Our target is a peptidase C39-like domain-containing protein from Deinococcus: MLSLRHQHQPQPCGCIYHAAYALLGDPTLLDHIEDDRTAAWIARLARRGFVPYHLWYTRLSSRTEPVITDRDWEAIRSQAQVQQVDTLPLMVTIASNRVQGYHLTAVLIPSRRMGDVVQISDSALPGLLHLSWQDFLRSRWAAAYEVEMLVSLDADTHPCEPAHSTSREQVSV

Our starting design is a 69-residue minibinder: SMTPEQKEQAKKDRAIIKEQIKQVREMLKDHPEDGDDVEEVVDLIEAKGNLALAVYFLGYFKDKYKRNN

Predicted starting complex, target first:
């Protein structure tokens, strides 16, 4: 099982770089964390051979509260089987509880065969969290607006088809 | 080797990529501070030659950029 890296950042800044650090392990991602421009952090990932890719996202019109369901999370977890990996390293966007806006965390989802322990690197906390799958689903860290993975620029076989909060063929319910 | 159908799809993908890059550059007119970073991303994506990933990522980047700016 891969283990997330973790660095505590007591200030409400740099969460995008801390989440990337937790996933990639390159401490140079933590240089100049004050640079919050979208182009800057994407370029830093691309230099390291990675780009973000949505596994699940809230459609633009649904911004007031997260609508991700347990069924959506089960489908996300099943991507471990589809991709033939033991764990899924994810970036997960949730509501911030420190400032108005969003907060990015790193989440490591085990495949069902590997067990049910979810690791969470949230830079606002002093250390890693370890939650059972059921405790994760009930936690704030599962109340996601976006769920992304990092895709290697050298891997030609996978973008998975993104999912979203309302299906194009199933607008209901 | 590529079939005629694969060659035609690659031509369509390259046209989509060129148009998306043009739209990304248009978005940058009000954000000159982003120019070097965006050009680096464009260059890295083009150098890899994975057309399907490039089409997806340029669409992703445009959407993410608008959402955050």
């Amino acid at each position: 099982m891969l283990s997330l890296r973790h660095q505590h950042q007591p200030q409400p800044c740099g969460c995008i770089y801390h989440a990337a650090y937790a996933l990639l392990g390159d401490p140079t991602l933590l240089d100049h964390i004050e640079d919050d421009r979208t182009a800057a952090w994407i370029a830093r990932l691309a230099r390291r051979g990675f780009v973000p890719y949505h596994l699940w996202y809230t459609r633009l019109s649904s911004r007031t509260e997260p609508v991700i369901t347990d069924r959506d999370w089960e489908a996300i977890r099943s991507q471990a089987q589809v991709q033939q990996v033991d764990t899924l390293p994810l970036m997960v966007t949730i509501a911030s509880n420190r400032v108005q806006g969003y907060h990015l965390t790193a989440v490591l989802i085990p495949s069902r065969r590997m067990g049910d322990v979810v690791q969470i690197s949230d830079s606002a906390l002093p250390g890693l969290l370890h939650l059972s799958w059921q405790d994760f689903l009930r936690s704030r860290w599962a109340a996601a607006y976006e769920v992304e993975m990092l895709v290697s620029l050298d891997a030609d076989t996978h973008p998975c088809e993104p999912a979203h909060s309302t299906s194009r063929e199933q607008v209901s319910v | 080797s590529m079939t005629p159908e694969q060659k035609e799809q690659a031509k369509k993908d390259r046209a989509i990529i060129k148009e998306q890059i043009k739209q990304v550059r248009e978005m940058l007119k009000d954000h000159p501070e982003d120019g070097d970073d965006v050009e680096e991303v464009v260059d890295l994506i083009e150098a890899k030659g994975n057309l399907a990933l490039a089409v997806y990522f340029l669409g992703y980047f445009k959407d993410k950029y608008k959402r955050n700016n």

Let's begin with the site. The target offers a helical stretch carrying A39, I42, A43 and A46, with the positively charged R37 and R47 at either end. Nearby are strands bearing V51 through H54 and the acidic E146 and E148, and a loop running through L153 and D154. The binder meets this surface with its second and third helices, and every substitution we discuss is on the binder. All the structures are computed, and the effects on binding are estimated from those models rather than measured.

## K64A and Y65M

Here is the call for K64A with Y65M: predicted binding is down. K64, on helix 3, forms salt bridges with the target's E146 and E148, which alanine cannot reach. Y65 only grazes the target, and methionine finds no stable contact. The lost charge pairing is the likelier cause, though this mutant doesn't separate the two. We stay with the starting design.

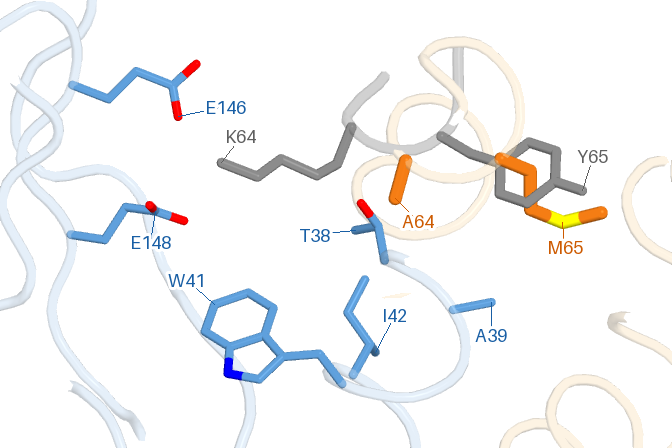
K64A and Y65M near target T38, I42, E146 and E148, with old side chains gray, new ones orange and target residues blue. These views use one predicted model apiece and draw its polar contacts as dashes; the text counts only contacts that most of the models share.

## Y56L

The Y56L mutant is a keeper, predicted to bind far better. On helix 3, the tyrosine lies against target Y53 and P162 and hydrogen-bonds to the backbone of H54. Leucine retains only the Y53 contact, but the binder's V41, F57 and Y60 now reach target A46, P52 and Y53, respectively. Removing the bulky ring may let the helices settle more closely. This becomes the working design.

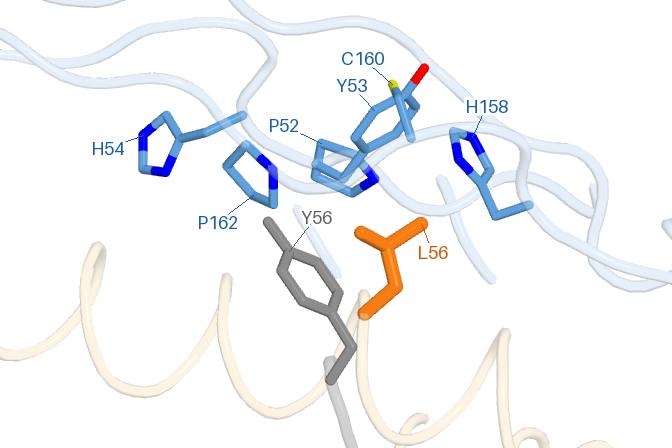
Y56L beside target Y53, H54 and P162.

## I45S

Introduced into this binder, I45S is a large setback for modelled binding. I45, on helix 2, only brushes target V51 and L153, and serine still brushes L153. Elsewhere, the binder's F57 leaves target P52, and its R67 loses a hydrogen bond to the T58 backbone. Perhaps isoleucine supports the helix arrangement in a way a small polar residue cannot. We keep I45.

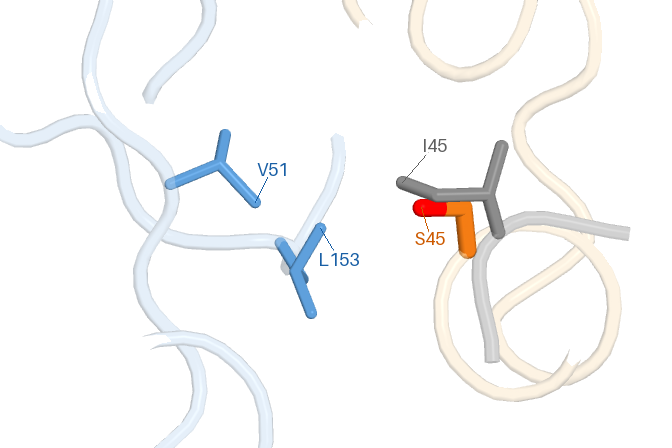
I45S beside target V51 and L153.

## L44I

Here's the takeaway for L44I: predicted binding holds steady. Both side chains rest on target A46 from helix 2. Isoleucine adds R47, while the binder's V41 and F57 lose contact with target A46 and P52. It looks like an even trade between similar hydrophobic residues, and L44 stays.

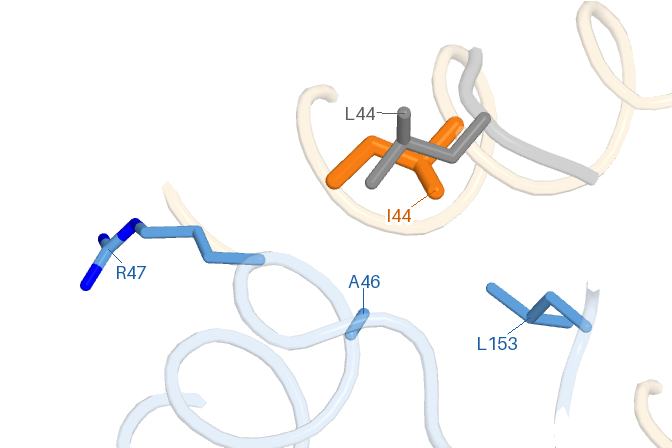
L44I with target A46, R47 and L153.

## L53H

After L53H, expected binding is worse than that of the working design. The helix 3 leucine sits against target L153. Histidine keeps that contact, reaches P159 and hydrogen-bonds with target Y53. However, the binder's V41 and F57 again come away from target A46 and P52. The new bonds may not repay the cost of placing a polar ring in hydrophobic surroundings, so leucine remains.

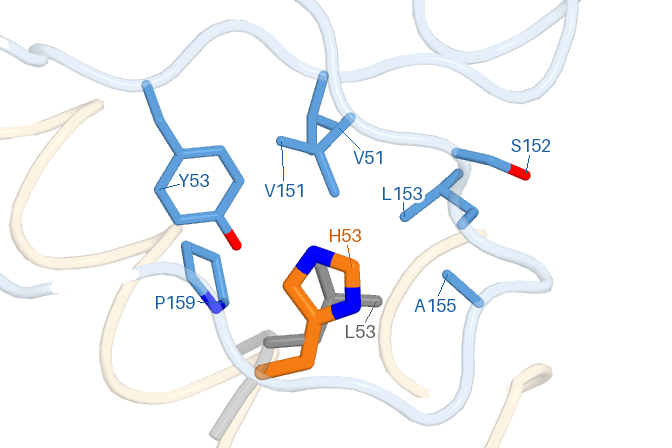
L53H among target Y53, L153 and P159.

## N50H

The call for N50H is that computed binding goes down. N50, in the loop between helices 2 and 3, skims target A155 and T157. Histidine skims H158 instead, and the binder's L53 also picks up H158. These small changes don't explain the decline. We leave the substitution behind.

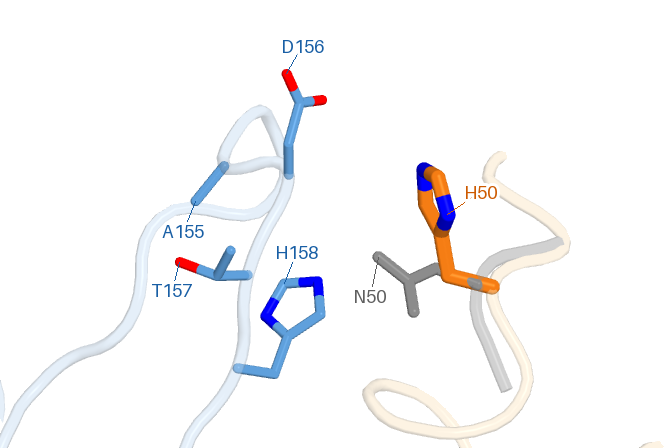
N50H near target A155, T157 and H158.

## V41K and D63M

The mutant with V41K and D63M is one to drop, predicted to bind far worse. V41, on helix 2, nestles among target I42, A43 and A46, whereas D63, on helix 3, has only glancing contact with H54 and Y57. The mutant cannot be placed reliably on the target, so we have no new contacts to read. Burying a lysine in that nonpolar patch is the obvious suspect, but D63M may contribute.

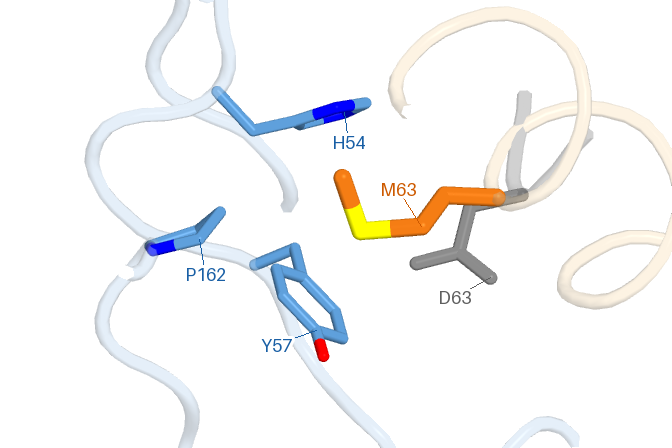
D63M, one of the pair, near target H54, Y57 and P162.

## K48E and L56Y

Together, K48E and L56Y are a major setback for predicted binding. K48, on helix 2, forms a salt bridge with target D154, and glutamate puts a like charge there instead. The restored Y56 regains target P162 and its hydrogen bond to H54, while the binder's Y60 loses target Y53. We've already seen tyrosine do worse at 56, so we can't tell how much the charge reversal adds. Neither is kept.

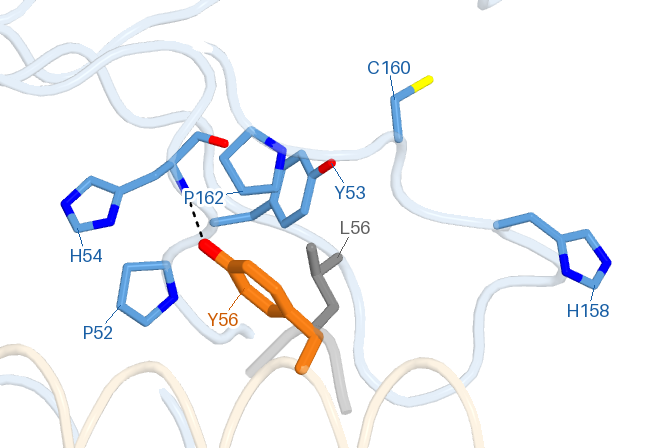
L56Y, one of the pair, beside target Y53, H54 and P162.

## F61V

The takeaway for F61V is that modelled binding is about unchanged. F61, on helix 3, covers target I42, and the shorter valine makes no lasting contact. The binder's Y60 now touches I42, which may compensate. With nothing gained, we retain phenylalanine.

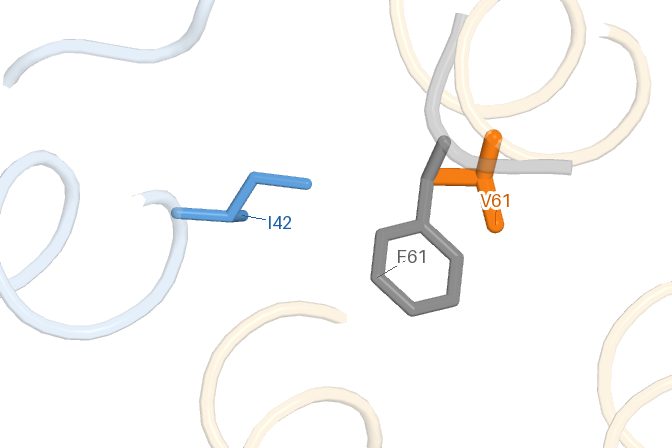
F61V opposite target I42.

## L44Y and N50R

With L44Y and N50R, predicted binding is far worse than that of the working design. The original leucine rests on target A46, and the asparagine just skims the A155 loop. The mutant has no dependable binding arrangement. Tyrosine may be too large for the space over A46, but the arginine could also be responsible. We take neither forward.

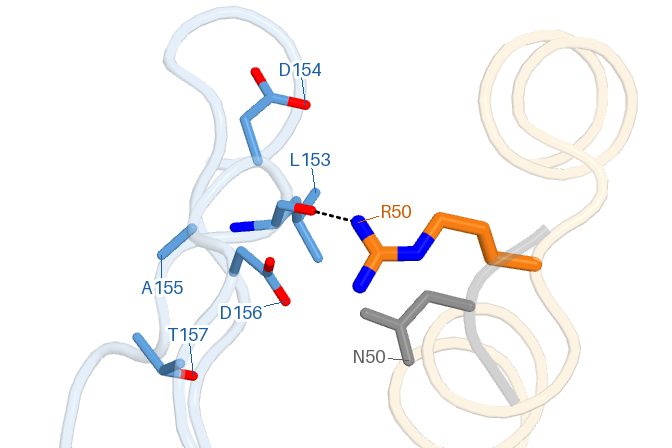
N50R, one of the pair, near the target loop from L153 to T157.

## L44F and Y60R

Here is the call for L44F with Y60R: expected binding is sharply down. Y60, on helix 3, spreads across target P52, Y53 and H54 and hydrogen-bonds to E148. Arginine makes a salt bridge to E148 but loses Y53, while phenylalanine at 44 trades target A46 for L153. The whole binder shifts, pulling its V41 off target I42 and A46. Either substitution could be disturbing the fit, and both are set aside.

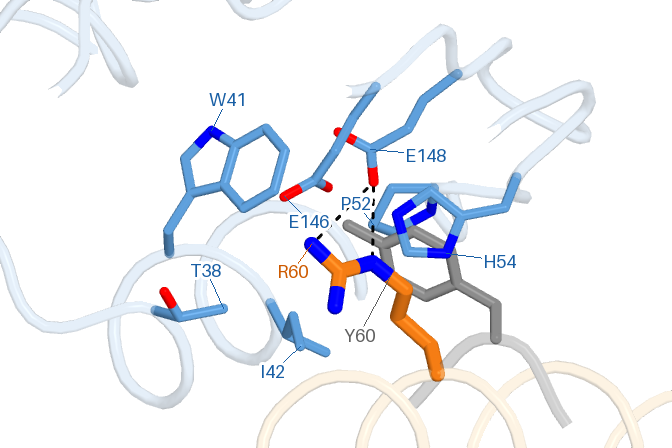
Y60R, one of the pair, with target I42, P52, H54 and E148.

## D34F

The D34F mutant goes too, as it is predicted to bind much more weakly. D34, on helix 2, forms a salt bridge with target R37 and touches A39. Phenylalanine touches both but offers no charge, and the binder's D37 also loses a salt bridge to target R47. This end of the site appears to favor charge pairing over extra hydrophobic surface.

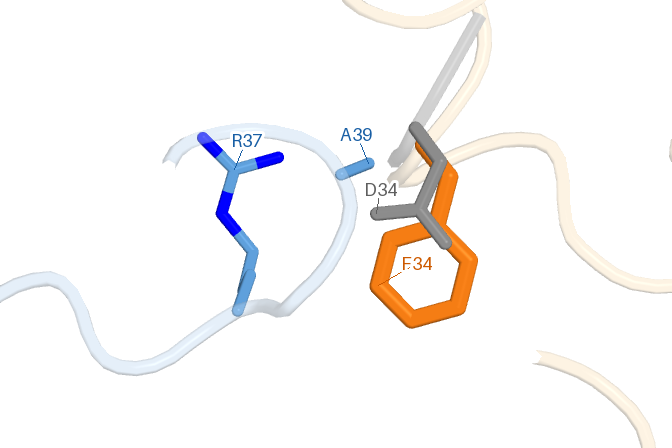
D34F beside target R37 and A39.

## G35M and N50K

Introduced together, G35M and N50K are an improvement for predicted binding. Position 35, on helix 2, has no consistent target contact before or after. Lysine at 50 lies along target L153 and hydrogen-bonds to the backbone of A155, which asparagine merely skimmed. The binder's I45 and L53 also settle onto target V51, though its F57 lets go of V51 and its L53 leaves L153.

Lysine's flexible reach may suit this loop, while methionine may steady the helix better than glycine. We can't divide the credit, and both enter the working design.

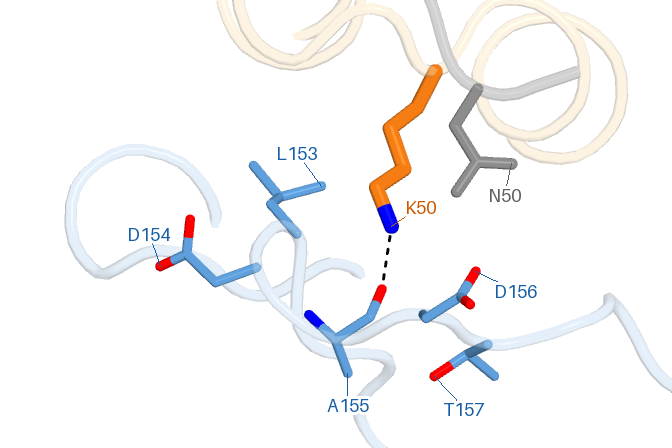
N50K, one of the pair, with target L153, D154 and A155.

## D37N and D63S

For D37N with D63S, the takeaway is that computed binding holds level. On helix 2, asparagine replaces the salt bridge to target R37 with a hydrogen bond and stays against A39 and A43. Position 63 remains marginal, grazing target H54 either way. The neighboring D34 may supply enough negative charge for R37. The working design is unchanged.

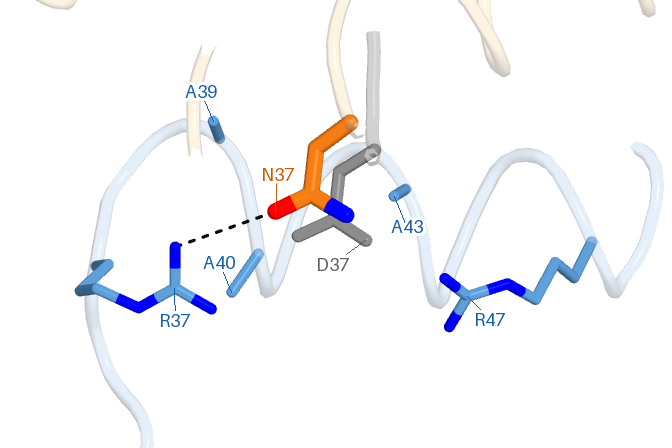
D37N, one of the pair, with target R37, A39 and A43.

## L56A

After L56A, predicted binding is on par with that of the working design. By now the leucine only grazes target P159, and alanine sits against Y53. This suggests that the earlier gain came from shedding tyrosine more than from anything particular to leucine. We keep L56.

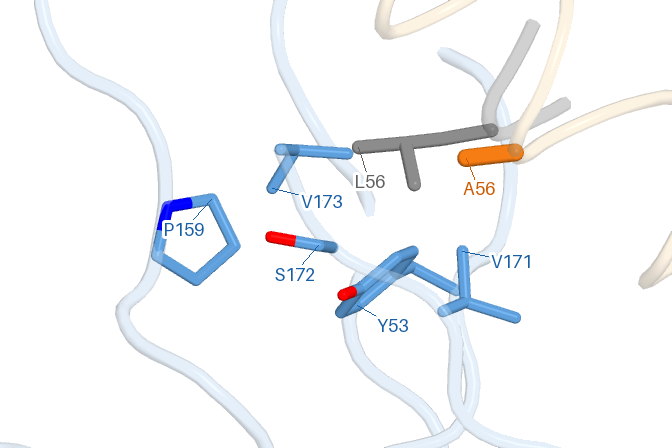
L56A near target Y53 and P159.

## What the target wants

Our best design carries G35M, N50K and Y56L, and is predicted to bind far better than the start, with a confidently modelled interface: SMTPEQKEQAKKDRAIIKEQIKQVREMLKDHPEDMDDVEEVVDLIEAKGKLALAVLFLGYFKDKYKRNN

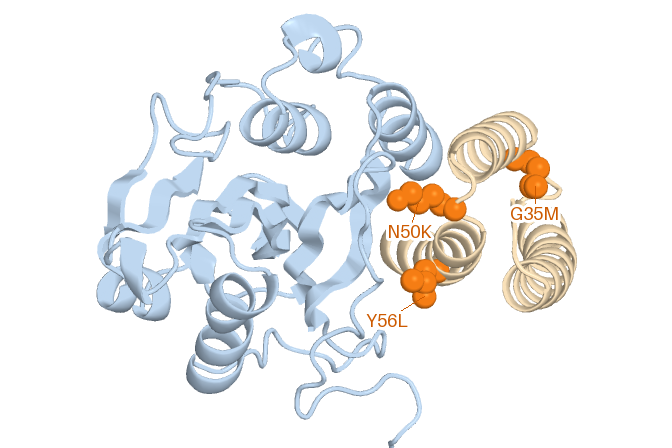
The final complex, with the target pale blue, the binder pale orange and side chains that differ from the start as orange spheres.

The predictions favor a nonpolar center. The binder's V41, L44, I45, L53 and F57 cover target I42, A43, A46, V51 and V151, while its Y60 spans P52 to H54 and bonds to E148. Aliphatic side chains suit 41, 44, 45 and 53, and 61 tolerates valine as well as phenylalanine. At 56, the models prefer leucine or alanine to tyrosine.

Around that center, they favor complementary charges. The binder's D34 and E40 face target R37 and R47, its K48 faces D154, and its K64 and R67 face the acidic patch around E146. Binder position 37 can be acidic or neutral and polar. Lysine at 50 is favored, at least alongside M35.

The predictions argue against serine at 45, histidine at 50 or 53, and phenylalanine in place of D34. More tentatively, because these came in pairs, they discourage lysine at 41, aromatic rings at 44, arginine at 50 or 60, and giving up the positive charge at 48 or 64.